Scientist: The target is a FecR N-terminal domain-containing protein from Stenotrophomonas: MPATAHQQAEFRFARESLARLWRSDMRQAERWARYDLIREHLVRQWPAQATRIDCMMLDWVSALRHPAPPAEATDTVRADPDCAK

The starting nanobody, numbered sequentially along its chain, is: QVQLQESGGGLVQAGGSLRLSCAASGTTSSILGYGWYRQAPGKEREFVATIFSNGIIDYADSVKGRFTISRDNAKNTVYLQMNSLKPEDTAVYYCAVRPRTAAGGRYWGQGTQVTVSS

Folding the sequences together gives this model.
């Protein structure tokens, strides 16, 4: 089985898992704890791609959170330099 | 190895304010996110606030509207502005950082005491 096909399946499963967490009514601390477990599972399999996985997972979570209240206008929604296009 | 140094704790009257700071050093990798947690005597450590590299910010329900997390990426420093403090906010406050490493995980500071008197 090609590593690319396996990775694609794992990424789809992770995205669906995150969607379930953010659609639930669980506490935010619990969502972030589950986020950490999902990240650990993916990064352990592809440790050289940790930054790519982080950027992808945070983009998925950001999309799931709309609309998110801004905490501080000067720090809100800046491009992550590690994740530039 | 990441090292974290919290500062800004102390004794304050109820209704008062404190600003905590936490500087991260010792890493060559960028920081995925920062967090603040607290632990009162005899209780489990609880989540307070988090801020991620892409601007995601979340708070525990008990501090929303009173506490503000922010960061200065140039200094690898996270802040917690705590307003309208209550005696139940009394705890040791810990900062945590999630570096972008293959090992993952979170690194924890040694903590700073916040005591709110009535």

Colleague: Every structure and outcome here comes from computer prediction, with nothing measured in a lab.

Scientist: The first variant is L32K/N54Y/D58F. In CDR1, L32 packs against target D54 and L58. In CDR2, N54 hydrogen-bonds to the target's L58 backbone, while D58 hydrogen-bonds to target Q28 and W32 and forms a salt bridge with R65. What happens?

Colleague: Predicted affinity decreases sharply, and no reliable binding pose emerges. Phenylalanine cannot replace aspartate's polar bonds, though any of the mutations could be responsible.

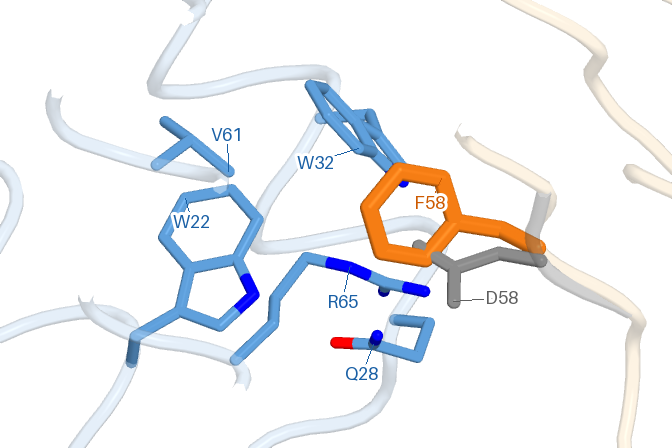
D58F laid onto the earlier pose near target Q28, W32 and R65, with the old side chain gray, the new one orange and target residues blue. The close-ups each come from a single predicted structure, whose polar contacts are dashed; the discussion ignores those that don't recur across predictions.

Scientist: What about S30G/R98D/R100G? S30 in CDR1 hydrogen-bonds to target D82. In CDR3, R98 pairs with target D36, and R100 with D54, D80 and D82.

Colleague: Predicted affinity is essentially unchanged, so we keep the starting design. The glycines make little contact, but the pose shifts: D98 pairs with target R39, and framework F47 reaches target W32. These gains may offset the lost salt bridges.

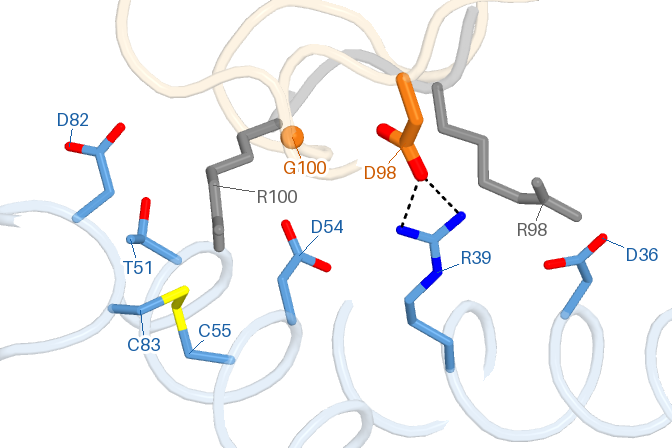
R100G and R98D near target D36, R39, D54 and D82.

Scientist: And S53I/R100K? S53 in CDR2 hydrogen-bonds to target D80, near R100's acidic partners.

Colleague: That is computed to be favorable and becomes the working design. I53 packs against target C83, and K100's backbone hydrogen-bonds to target R39, while S30 loses its bond. Nonpolar packing may suit this target loop better than exposed polar bonds, but neither mutation can be credited alone.

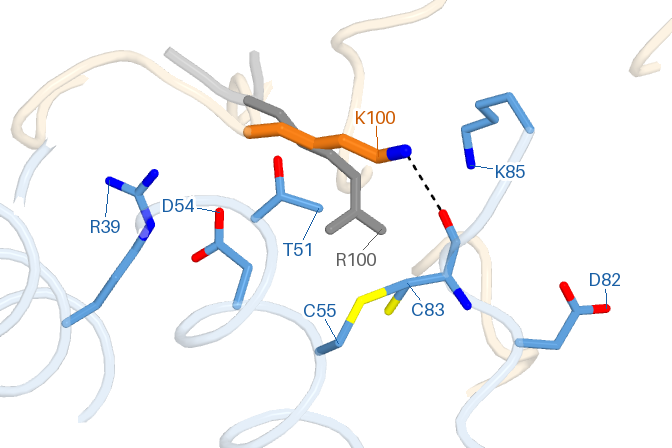
R100K near target R39, D54, D82 and C83.

Scientist: Next is F52L/G104H. F52 in CDR2 rests on target W32 and L58, and G104 in CDR3 grazes target R39 and E40.

Colleague: The pair is computed to be strongly unfavorable, leaving the pose uncertain. Leucine may cover the hydrophobic patch less well than a ring, or histidine may crowd CDR3.

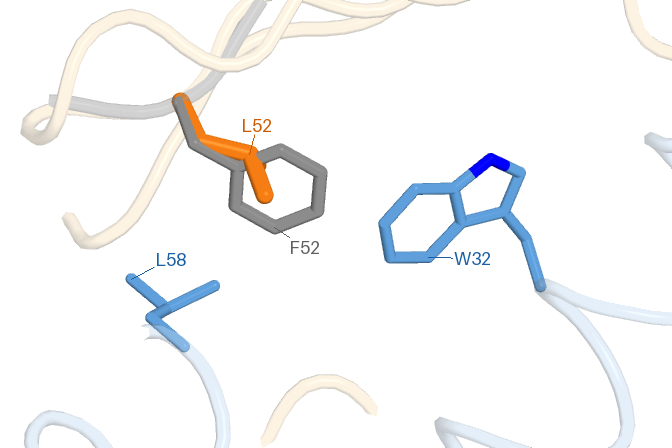
F52L laid onto the earlier pose beside target W32 and L58.

Scientist: How does L32F/F52M/N54G fare? L32 touches target D54 and L58, F52 touches W32 and L58, and N54 also leans on target L58.

Colleague: There is a large decrease in predicted affinity. F32 spreads onto target T51 and C55, but M52 lacks the contact with target W32, and G54 leaves target L58. Binder I53 and I56 also lose packing. Extra CDR1 contact apparently cannot make up for a loosened CDR2.

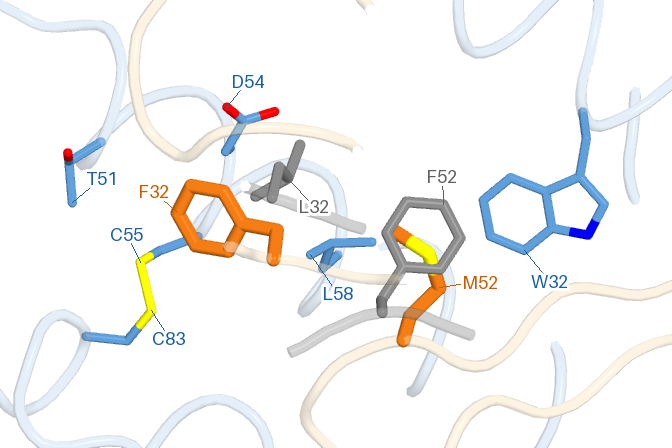
L32F and F52M near target W32, T51, D54, C55 and L58.

Scientist: Consider S29L/I56S/A102S. S29 in CDR1 has no lasting contact, I56 in CDR2 packs against target W32, V61, S62 and R65, and A102 in CDR3 brushes target R39 and V43.

Colleague: Predicted affinity decreases steeply, with no dependable pose. I56S is the likeliest cause, since a small polar serine would leave that largely nonpolar surface uncovered.

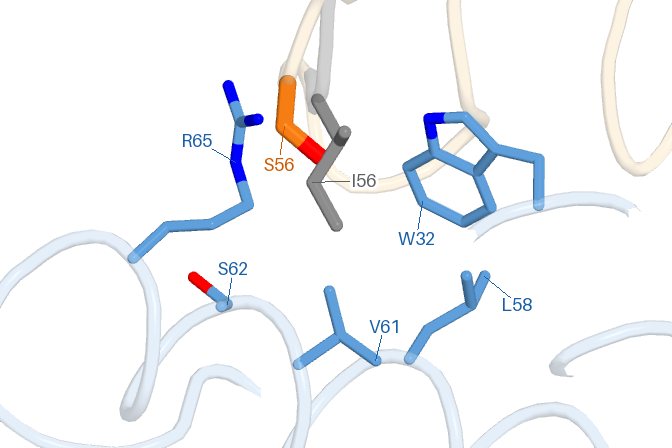
I56S laid onto the earlier pose among target W32, L58, V61, S62 and R65.

Scientist: What about D58T/Y59H/R98M? D58 bonds to target Q28, W32 and R65, neighboring Y59 skims Q28, and R98 pairs with target D36.

Colleague: This is computed to be highly unfavorable, and the binder cannot be placed with confidence. Neutral threonine and methionine cannot form the old salt bridges, which may explain it.

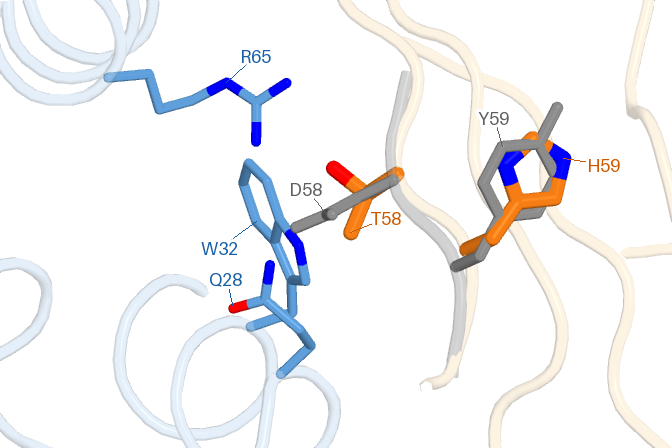
D58T and Y59H laid onto the earlier pose near target Q28, W32 and R65.

Scientist: D58N/Y59L/G105N changes the same CDR2 pair at target Q28, plus G105 in CDR3, which lightly touches target E40.

Colleague: Predicted affinity decreases greatly, without a trustworthy pose. Asparagine keeps aspartate's shape but not its charge, so the attraction to target R65 may matter. The accompanying mutations prevent a firm conclusion.

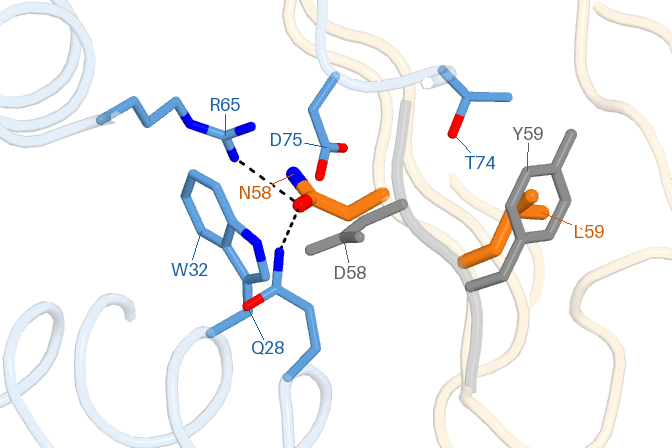
D58N and Y59L with target Q28, W32, R65, T74 and D75.

Scientist: And A102V alone, where alanine only brushes target R39 and V43?

Colleague: Predicted affinity holds about level, and we keep alanine. Valine finds no stable partner. Binder P99 gains packing on target D54, while I53 loses target C83 and R106 loses its salt bridge to target D36. Position 102 seems peripheral.

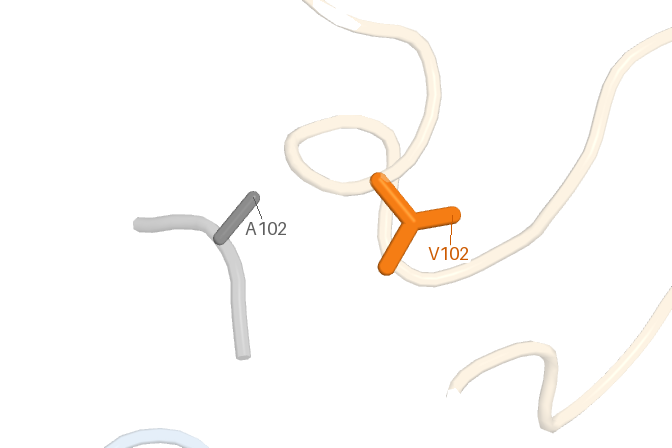
A102V with the old binder laid onto the new pose and no target residue close enough to draw.

Scientist: Next comes I53W/R98I. I53 packs on target C83, and R98 pairs with target D36.

Colleague: A large decrease in predicted affinity follows, and the pose is unresolved. Tryptophan may be too bulky beside the target loop, or target D36 may miss its positive partner.

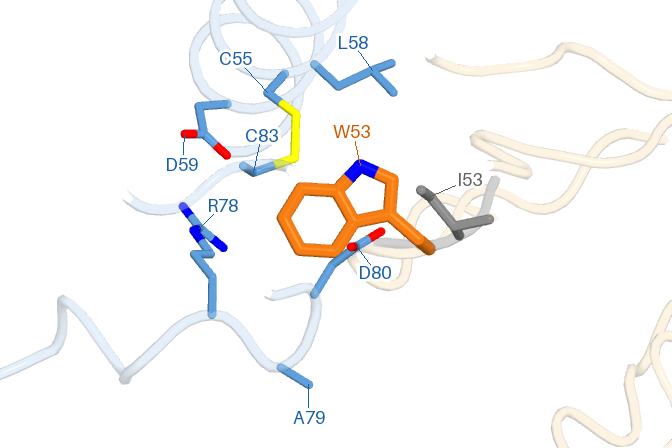
I53W near target C55, L58, D80 and C83.

Scientist: What does I53G/D58I/Y59W do? These residues face target C83, the Q28, W32 and R65 cluster, and Q28, respectively.

Colleague: It is computed to be very unfavorable, with no convincing pose. Glycine gives up the packing and isoleucine cannot make aspartate's bonds, so either loss could contribute.

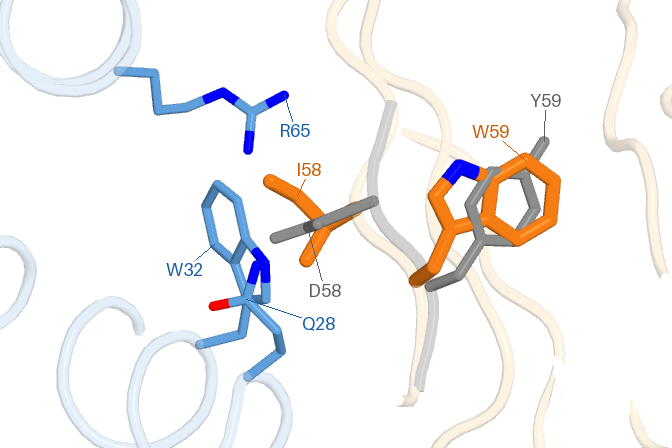
D58I and Y59W laid onto the earlier pose near target Q28, W32 and R65.

Scientist: How about I53D/N54V/R106G? I53 touches target C83, N54 touches target L58, and R106 in CDR3 forms a salt bridge with target D36.

Colleague: Predicted affinity decreases drastically, and no pose is well supported. Plausibly, target D80 and D82 repel the new aspartate, while glycine removes a useful charge pair.

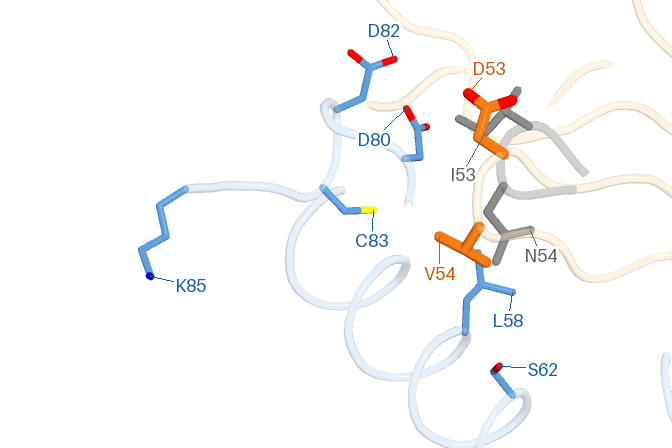
N54V and I53D near target L58, S62, D80, D82 and C83.

Scientist: What about just G105A, at the glycine grazing target E40?

Colleague: That is computed to be unfavorable. Alanine makes no steady contact, and the contacts hardly explain the decrease. The loop may need glycine's backbone freedom.

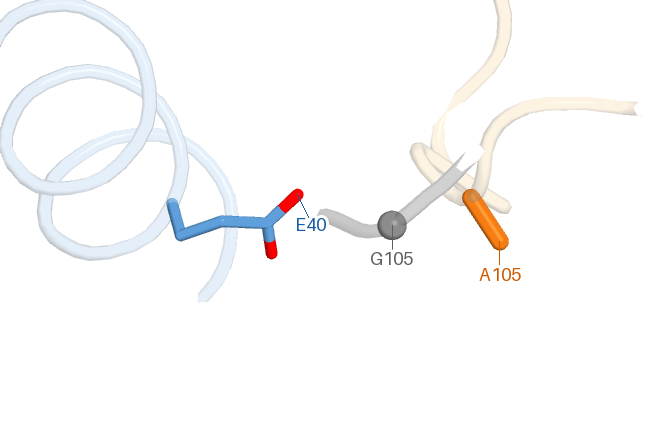
G105A near target E40.

Scientist: And G33R? This CDR1 glycine has no persistent contact with the target.

Colleague: Predicted affinity increases, making this the working design. R33 forms a salt bridge with target D36, a likely source of the gain. Binder R98 gives up D36 and lies against target R39, positive beside positive, while G104's backbone hydrogen-bonds to R39.

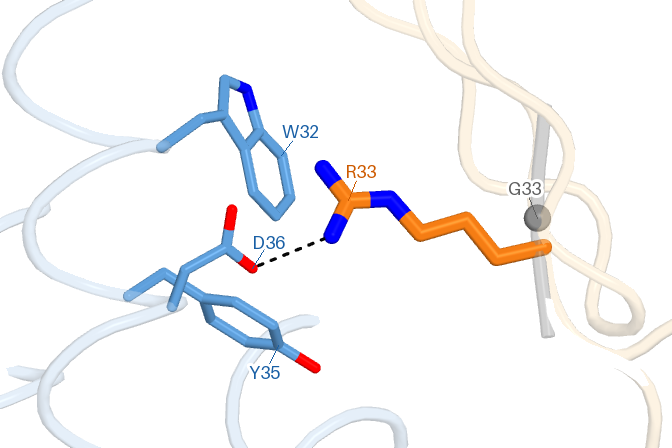
G33R near target W32, Y35 and D36.

Scientist: Then L32N/G104Q? L32 packs on target D54 and L58, and G104 has that backbone bond to target R39.

Colleague: The variant is computed to be severely unfavorable, and its placement is unreliable. Asparagine may weaken the nonpolar packing, or glutamine may distort the loop at R39.

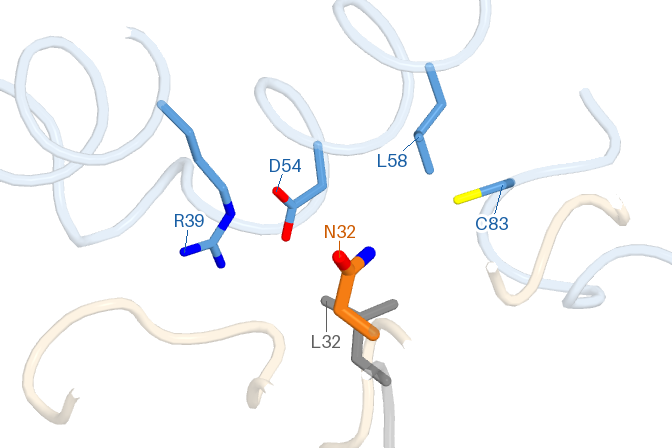
L32N near target R39, D54, L58 and C83.

Scientist: What about I56L/I57T/R98I? I56 packs on target W32, V61, S62 and R65, I57's backbone hydrogen-bonds to R65, and R98 lies against target R39.

Colleague: Predicted affinity increases, and the working design takes all three. L56 trades target V61 for L58, T57 keeps the backbone bond, and I98 packs on R39 without charge repulsion. Framework Y37 now hydrogen-bonds to target D36, N54 bonds to target S62, and L32 moves from target L58 to C83. R98I was unfavorable alongside I53W, but here R33 already pairs with D36, which may make the arginine dispensable. Its own share of the gain is not isolated.

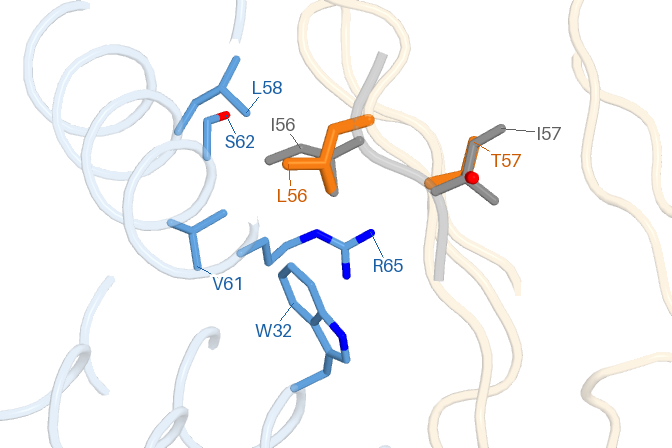
I56L and I57T near target W32, L58, V61, S62 and R65.

Scientist: And L32T/F52L? L32 now packs on target D54 and C83, and F52 on target W32, Y35 and L58.

Colleague: Predicted affinity decreases substantially. T32 loses target C83, L52 loses target Y35, and the pose shifts. Despite some new packing, the hydrogen bonds from Y37 to target D36 and from D58 to target Q28 disappear. The smaller side chains probably seat the binder less well.

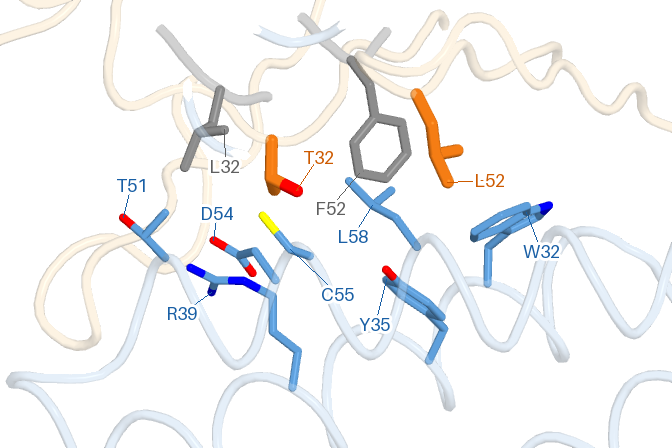
F52L and L32T near target W32, Y35, D54 and L58.

Scientist: Which design is best overall?

Colleague: The one carrying G33R/S53I/I56L/I57T/R98I/R100K, with a confidently modelled interface and much higher predicted affinity than the start: QVQLQESGGGLVQAGGSLRLSCAASGTTSSILRYGWYRQAPGKEREFVATIFINGLTDYADSVKGRFTISRDNAKNTVYLQMNSLKPEDTAVYYCAVIPKTAAGGRYWGQGTQVTVSS

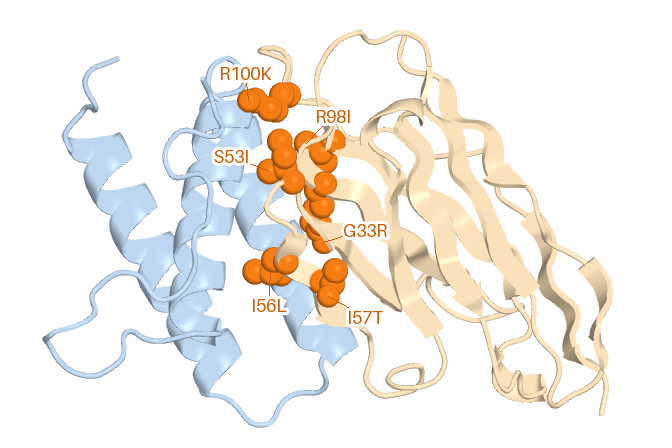
The final complex, with the target pale blue, the binder pale orange and side chains that differ from the start as orange spheres.

Scientist: So what does this target want from a binder?

Colleague: The predictions favor hydrophobic cover over target W32, Y35 and L58, centered on an aromatic ring at binder 52 and a sizeable aliphatic residue at 56, with framework F47 and T50 also against W32. They favor leucine at binder 32 and aspartate at binder 58, which bonds to target Q28, W32 and R65. Target D36 suits positive or hydrogen-bonding partners, here R33, R106 and Y37. With those present, a neutral, nonpolar residue at 98 fits beside target R39. I53 and K100 arrive as a favorable pair, though salt bridges from position 100 appear optional.

The predictions argue against enlarging the binder's G105, and against replacing its L32, F52, N54, D58 or G104, putting serine at 56, or placing an acid near the target's acidic loop. Apart from G105, those warnings rest on combined mutations, so each is tentative.